# A nanobody at the loops of an adenylyltransferase

The starting design is a 112-residue nanobody that lies across a stretch of loops and helices on its target, a probable nicotinate-nucleotide adenylyltransferase from Lachnospiraceae. Nothing here was measured: structures and outcomes alike are computed predictions.

Target sequence: MKTGIFGGAFDPIHKGHIYMAQKAMEEYSLDRILLVPSGHSPNKTENAMTAFSHRYNMCKLASEAVPGIEVSDIEIKDESTSYTYVTLQKLKALYPEDELYFIMGGDSLDYFESWMKPDIIAQTAIILVMVRENFPKQQMEEKIAHIKNLFPADIRLLKCDRMDVSSTQVRRLLRAKSQADGYRSPKGAEMCLDAAVMSYIQANNLYR

Starting nanobody: EVQLVESGGGLVQAGGSLRLSCVASGISIGEGAMAWYRQPPGNERDWVATIIGNLIEYADSVKGRFTVSRDNAKNTLYLQMNSLEPEDTATYYCWDRFDDIWGQGTLVTVSS

Predicted structure:
Amino acid sequence: MKTGIFGGAFDPIHKGHIYMAQKAMEEYSLDRILLVPSGHSPNKTENAMTAFSHRYNMCKLASEAVPGIEVSDIEIKDESTSYTYVTLQKLKALYPEDELYFIMGGDSLDYFESWMKPDIIAQTAIILVMVRENFPKQQMEEKIAHIKNLFPADIRLLKCDRMDVSSTQVRRLLRAKSQADGYRSPKGAEMCLDAAVMSYIQANNLYR
Amino acid sequence: EVQLVESGGGLVQAGGSLRLSCVASGISIGEGAMAWYRQPPGNERDWVATIIGNLIEYADSVKGRFTVSRDNAKNTLYLQMNSLEPEDTATYYCWDRFDDIWGQGTLVTVSS
Repeated sequence: MKTGIFGGAFDPIHKGHIYMAQKAMEEYSLDRILLVPSGHSPNKTENAMTAFSHRYNMCKLASEAVPGIEVSDIEIKDESTSYTYVTLQKLKALYPEDELYFIMGGDSLDYFESWMKPDIIAQTAIILVMVRENFPKQQMEEKIAHIKNLFPADIRLLKCDRMDVSSTQVRRLLRAKSQADGYRSPKGAEMCLDAAVMSYIQANNLYR
Repeated sequence: EVQLVESGGGLVQAGGSLRLSCVASGISIGEGAMAWYRQPPGNERDWVATIIGNLIEYADSVKGRFTVSRDNAKNTLYLQMNSLEPEDTATYYCWDRFDDIWGQGTLVTVSS
């Protein structure tokens, strides 16, 4: 199987995440996308990120509406920093017949050579770098060429239309109190979220 | 620090078209959560449309006739209004949800 690996905090998962996952499946004919909610962050307090169980459950809800999107809990019991190379090796061991495609943002590529064991990441998976339609093409090509001079890597571009939705914006929308609250139903965070995810957030008083 | 200035209102005959502008300062409109509202004479403000990122939602009463767009280079939000009806007569406001700031409004009058 061709399996895309899409890691993130997903705090919460939103329509922008689902759009990017679907775009990757379409452009590279992937059989599935495996969403991998991150376990722990070494630089944050206990309350800096919503509990793993909530983020995992929201990912599960969002994935139920979309064929080919699945969720992994591989990082749930990680008591230390989860390095990407470790996660990919674990996934390769679970799915030894799969061709892995690791999805990252264009900004992440700037620091990729300084990640823990980037050569093993590139050895374990094809790297898909998400870029906007108007990305700085020459700069990106230079970054890719530089990395390929350091170690063998299959790095491919994934053009995604601009989806200006982020978990930070969604959290701001969920917390916002406004002069408009007394008016007829202004659209807000529910525009950005799967309906089941929005219901889950409300039922669990998340992001309040 | 955030300021929103609407313009483009005026008198138009039923069936006509008008484009409203909302020029923002103090924020980047491309990263904002923005909305259009309208206040018909003697009534409360009604929601017209919301834009968050590339996601746009419209009130049922304007769907298919009104279109929201952005010009990031001019930091301007637009409302293109087509097939105008007398019931569209109102003062139109843009609103920045994140900073909870309204513009001053621009009056649209649709004559029969």

Numbering is sequential along each chain, with no antibody scheme applied.

In the binder's CDR2 loop, I52 and L55 rest on a hydrophobic patch that includes target V165, L173, M191 and C192, while T50 and E57 meet target K187 and M191. In CDR3, F98 leans on the target helix bearing Q169, R172 and L173. CDR1 adds a backbone hydrogen bond from E31 to target Q169. The framework takes part too, with Y37, R45 and W102 gathered around target Y183.

Each mutant is built on the best design so far, called the incumbent, and compared with it.

## CDR1 and the edge of CDR2

G30I, in CDR1, comes out ahead of the starting design in the prediction. Glycine only grazes target D164, whereas isoleucine has a branched side chain to lay against it. That added surface plausibly outweighs the loss of packing between binder R97 and target L173. This mutant becomes the incumbent.

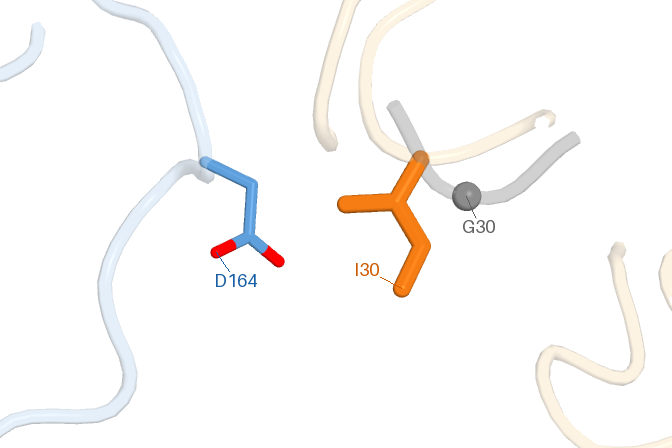
G30I beside target D164, with the old residue in gray, the new one in orange and the target in blue. Only one of the repeated predictions is pictured each time, with dashes for its possible hydrogen bonds; the text follows the consensus of the predictions, so the two can differ.

G32S+I56V+E57D leaves predicted binding about where it was. Binder positions 32 and 56 remain at the fringe, near target Q169 and M191 respectively. The shorter aspartate at 57 keeps glutamate's salt bridge to target K187 and its contact with M191. Elsewhere, binder I30 gains a backbone hydrogen bond to target Q169, and binder R45 leaves target Y183. The incumbent stays.

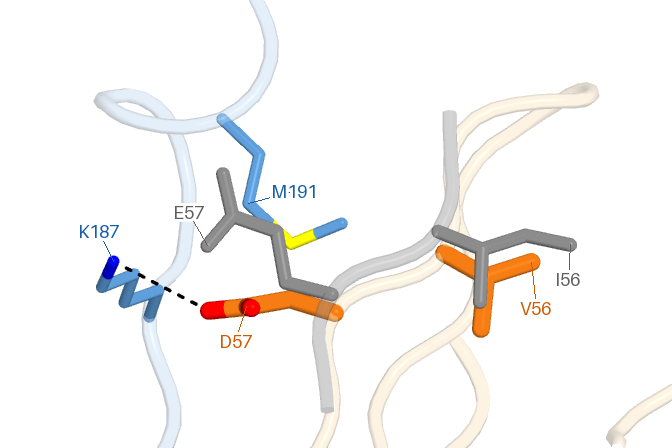
E57D and I56V with target K187 and M191.

## CDR3 and the helix around target L173

N54D+R97S+F98S is far less likely to bind, by the model, which cannot place the mutant reliably. In the incumbent, N54 hydrogen bonds to the target backbone at R162 and M163, R97 makes only glancing contacts, and F98 covers target R172 and L173. Replacing that aromatic ring with a small serine is a plausible cause, though the substitutions cannot be separated here. None is kept.

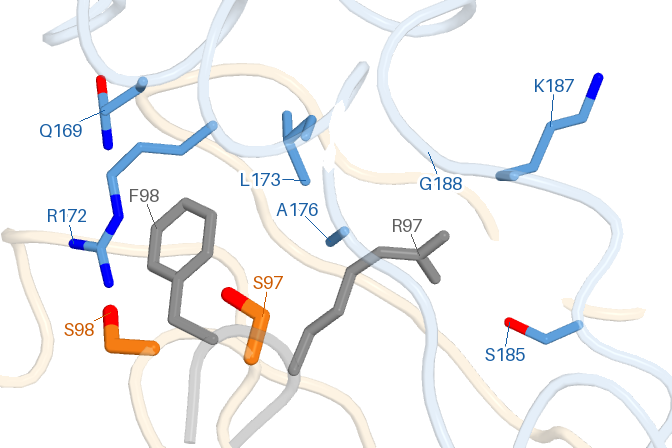
R97S and F98S, overlaid on the incumbent's pose, near target Q169, R172, L173 and A176.

F98W is expected to reduce affinity. Tryptophan retains the contacts with target R172 and L173 and adds Q169, and binder R97 settles against L173. However, target D164 loses both its packing with binder I30 and its salt bridge with binder framework residue R70. The larger ring may shift the nanobody enough to disturb another part of the interface, so F98 stays.

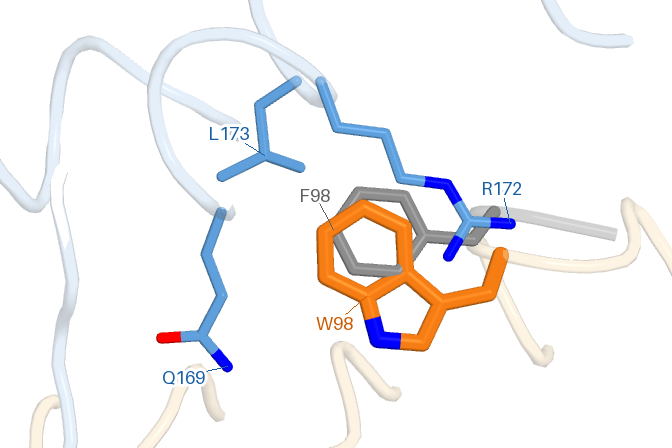
F98W against target Q169, R172 and L173.

T50I+E57P+F98R falls far behind in the prediction and is dropped. No dependable arrangement emerges, leaving only the old contacts as clues. Proline removes E57's salt bridge to target K187 and constrains the backbone, isoleucine adds bulk beside target M191, and arginine would bring a positive charge near target R172. Any of these could contribute.

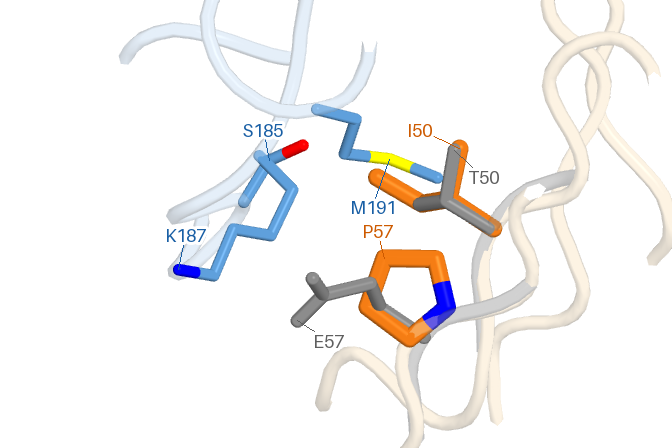
E57P and T50I, overlaid on the incumbent's pose, with target S185, K187 and M191.

For E31M+G53T+F98L+D100G, the predicted effect is negative. Binder M31 keeps the backbone bond to target Q169 and adds packing there, T53 meets target D164, and L98 still covers target R172 and L173. But glycine at 100 gives up the contacts with target S178 and Q179, including a hydrogen bond, and binder I30 and R70 again lose target D164. The losses seem to outweigh the gains, and the incumbent stands.

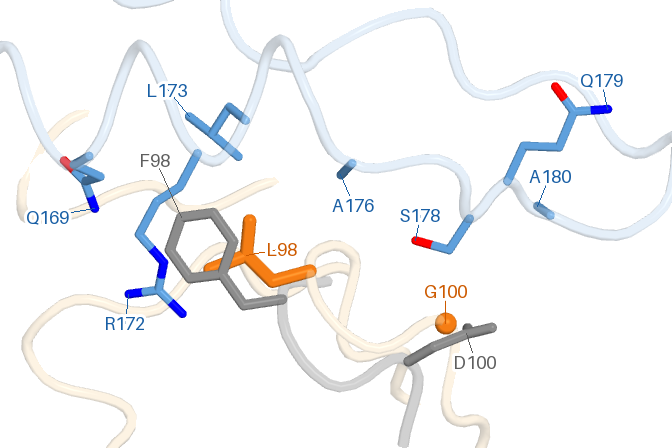
F98L and D100G with target R172, L173, S178 and Q179.

## CDR2, the hydrophobic patch and the loop at target D164

L55S is predicted to bind much more weakly, and the model no longer settles on a docked position. Leucine sits among target M163, V165, M191 and C192, a largely nonpolar cluster. Serine is probably too short and too polar to fill that space. Because it is the only change, this is direct evidence that the prediction depends on position 55. L55 is retained.

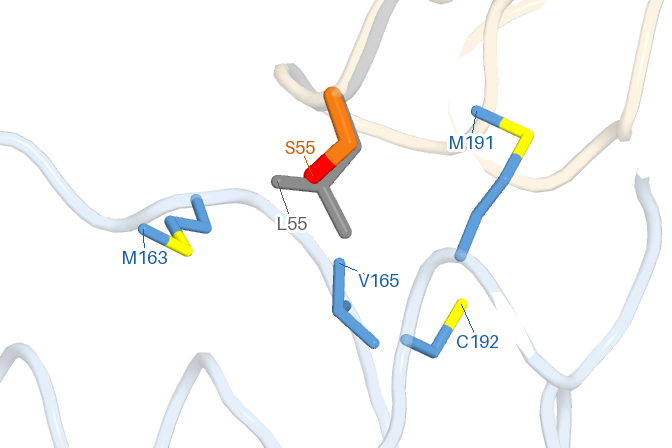
L55S, overlaid on the incumbent's pose, among target M163, V165, M191 and C192.

T50R+I52L+L55V has a strongly negative predicted effect and is discarded. All three original residues touch target M191, and the mutant yields no trustworthy complex. Arginine would put a long, charged side chain at that patch, leucine moves the branch point at 52, and valine shortens the reach at 55. Their separate costs are unknown.

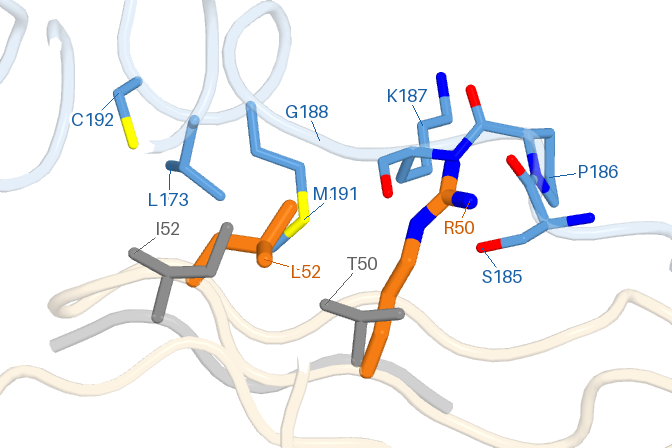
I52L and T50R, overlaid on the incumbent's pose, near target L173, K187, M191 and C192.

G53D comes out behind in the prediction. Glycine only skirts the target, while aspartate lies against target D164 and hydrogen bonds to Q169 and the backbone of V165. In exchange, binder I30 and R70 lose their hold on D164. Crowding or repulsion between the neighbouring acids may cost more than the new hydrogen bonds return. Glycine stays.

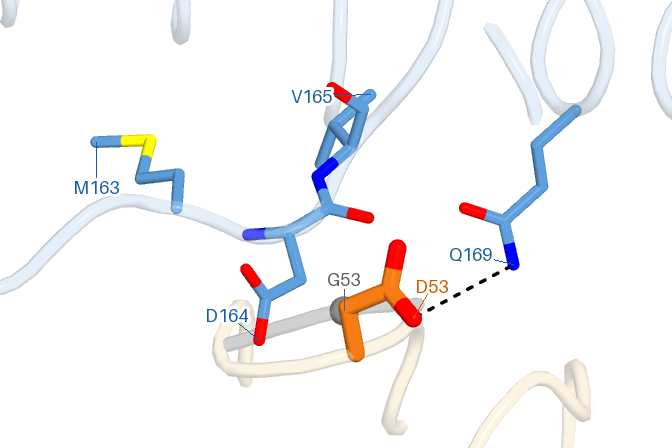
G53D with target M163, D164, V165 and Q169.

N54A makes no appreciable difference to predicted affinity. The hydrogen bond to the backbone of target R162 disappears, but alanine still touches target M163 and keeps the backbone-to-backbone bond with it. The asparagine amide therefore looks dispensable. With nothing gained, the incumbent keeps N54.

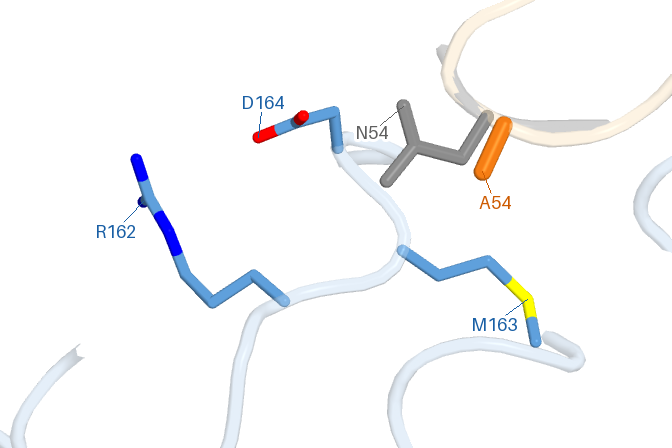
N54A beside target R162, M163 and D164.

I30M+I52M+G53S+D100E is expected to reduce affinity sharply, and its placement is too uncertain to read new contacts from. Flexible methionines replace the branched isoleucines at target D164 and the M191 patch, position 53 gains a side chain, and the acid near target Q179 grows longer. No single substitution can be blamed, and all are left behind.

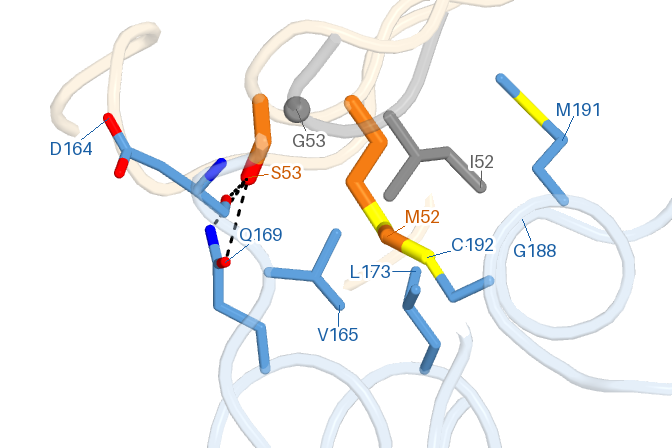
I52M and G53S with target D164, L173, M191 and C192.

## The rim of the interface

I56V+R97I+D100R is predicted to bind more tightly. Arginine at 100 trades the contacts with target S178 and Q179 for a salt bridge to target D181. Isoleucine at 97 just brushes target L173 and removes a positive charge from the vicinity of target K187, while position 56 remains peripheral. Either change in charge could help, but neither is tested alone. All three substitutions enter the incumbent.

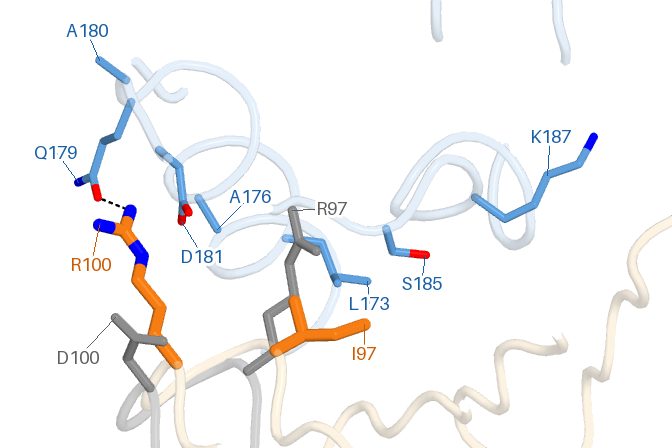
D100R and R97I with target L173, Q179, D181 and K187.

With A33I+G53H+V56T, binding becomes much less likely, by the model, and the incumbent is unchanged. The replaced residues make only faint contacts and the mutant has no reliable fit, so the contacts explain little. Extra bulk at 33 or 53 might crowd the target or reshape the binder's own loops.

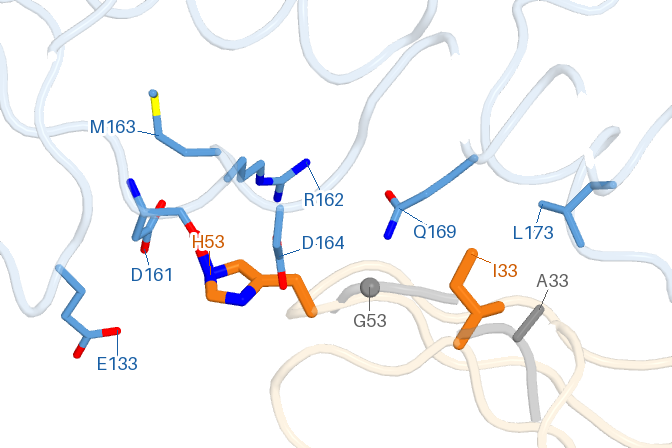
G53H and A33I near target M163, D164, Q169 and L173.

## Binder position 57 and its surroundings

E31Q+E57Y+I97F lands far behind in the prediction, without a well-defined complex, and is set aside. Binder E31 bonds to target Q169 through its backbone, which glutamine could also do. The aromatic rings are more drastic changes: one replaces the acid beside target K187 and M191, and the other adds bulk near target L173. Which matters most is unresolved.

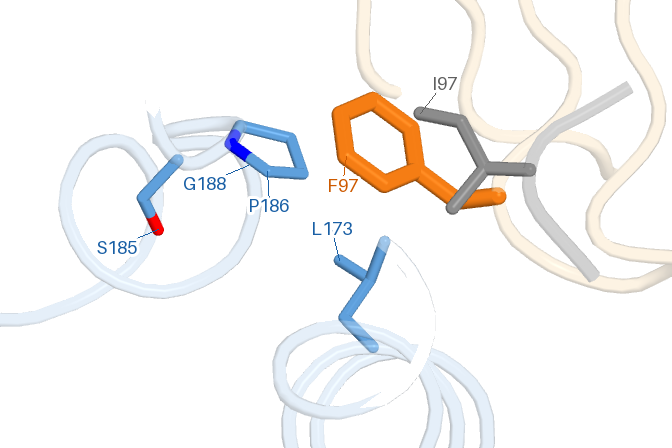
I97F with target L173, S185, P186 and G188.

I52L+E57R+R100E is predicted to bind far more weakly, and its position on the target is uncertain. Leucine reshapes a central hydrophobic contact, arginine at 57 would face the like-charged target K187, and glutamate at 100 cannot keep the salt bridge to target D181. Each is a possible liability, and none is carried forward.

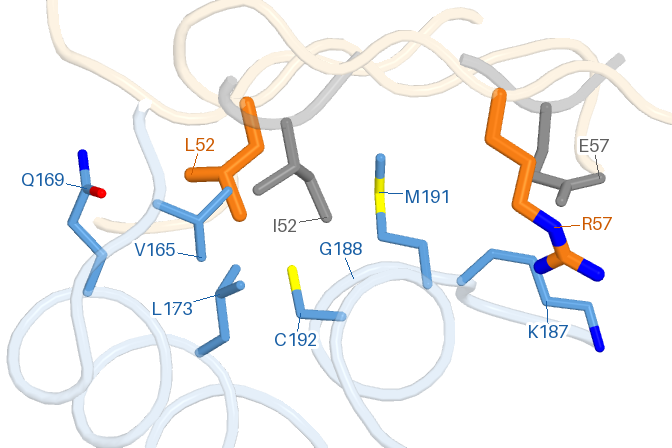
I52L and E57R with target L173, K187, M191 and C192.

E57D on its own has a negative predicted effect. In this incumbent, glutamate lies along both target K187 and M191. Aspartate keeps M191 and forms a salt bridge with K187 in place of that packing. The contacts do not clearly explain the decline, but they show that a new salt bridge need not improve a design. The incumbent keeps E57.

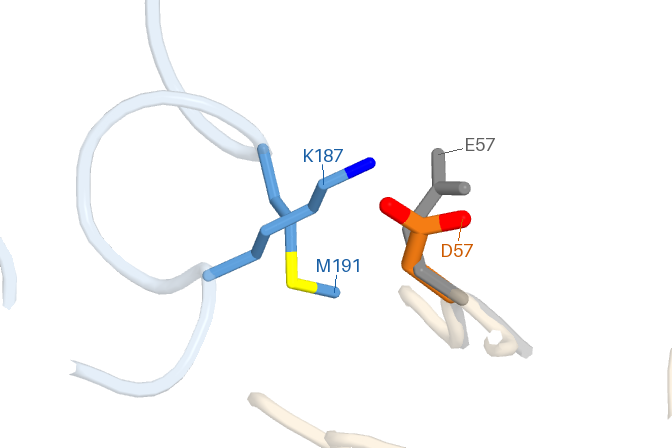
E57D beside target K187 and M191.

G32S+L55M+E57D+R100D is expected to enhance affinity. Methionine at 55 keeps all of leucine's partners and also reaches the target's K15. Binder D57 now rests on target G188 and M191, and D100 pairs with target R184, replacing the bridge to D181. Serine at 32 loses the backbone bond that glycine made to target Q169.

Other contacts shift as well. Binder T50 gains a hydrogen bond to the backbone of target K187, and binder Y37 moves its hydrogen bond from the backbone of target R184 to that of Y183, against which it also packs. Binder W47 leaves target P186, and binder I52 leaves target L173. Since E57D alone was unfavourable, the gain presumably comes from its companions or from the combination. This mutant becomes the incumbent.

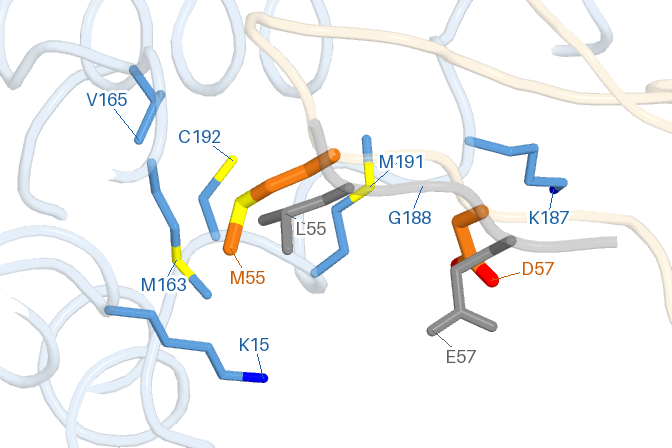
L55M and E57D with target K15, M163, V165, G188 and M191.

D57N comes out far behind in the prediction. Asparagine is nearly the size of aspartate but uncharged, and it keeps target M191 while losing G188. Binder T50 loses its bond to target K187, binder I52 leaves target V165, and binder Y37 and W47 swing back toward target R184 and P186. Although D57 makes no salt bridge, its charge may help to seat this lysine- and arginine-bearing loop. D57 stays.

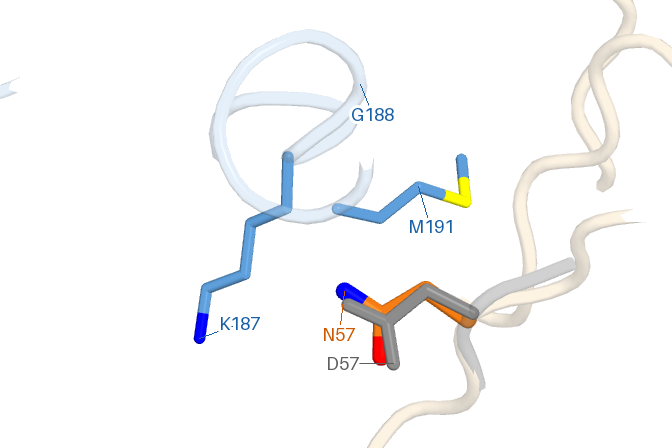
D57N with target K187, G188 and M191.

## The interface as a whole

The best design carries G30I+G32S+L55M+I56V+E57D+R97I, with position 100 back at its original aspartate. It comes out far ahead of the start in the prediction, and its interface is modelled with confidence.

Final nanobody: EVQLVESGGGLVQAGGSLRLSCVASGISIIESAMAWYRQPPGNERDWVATIIGNMVDYADSVKGRFTVSRDNAKNTLYLQMNSLEPEDTATYYCWDIFDDIWGQGTLVTVSS

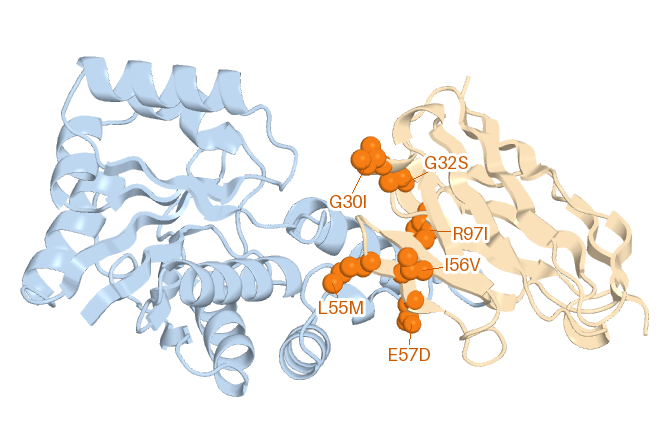
The whole final complex, with the target in pale blue, the binder in pale orange and the side chains that differ from the start as orange spheres.

The predictions favor a hydrophobic CDR2 over target M163, V165, M191 and C192. Binder position 55 needs a sizeable nonpolar side chain, leucine or methionine, and serine there is very costly. Isoleucine is the safest choice at 52, although its replacements were only tried alongside other substitutions. At 57 the model prefers an acid, with the choice of glutamate or aspartate depending on the rest of the design. Every mutant without one there falls far behind.

Around that core, the predictions favor phenylalanine over tryptophan at 98, against target R172 and L173. Near target D164, they favor isoleucine at 30 and glycine at 53. Framework residues Y37, R45 and W102 surround target Y183 in the final model, but were never varied. There is more freedom at 54, where alanine serves about as well as asparagine, and at 100, where either arginine or aspartate can find a charged partner.

The changes to avoid, by the model, are those that make the hydrophobic core polar, remove the charge at 57, or add local contacts at the expense of those with target D164.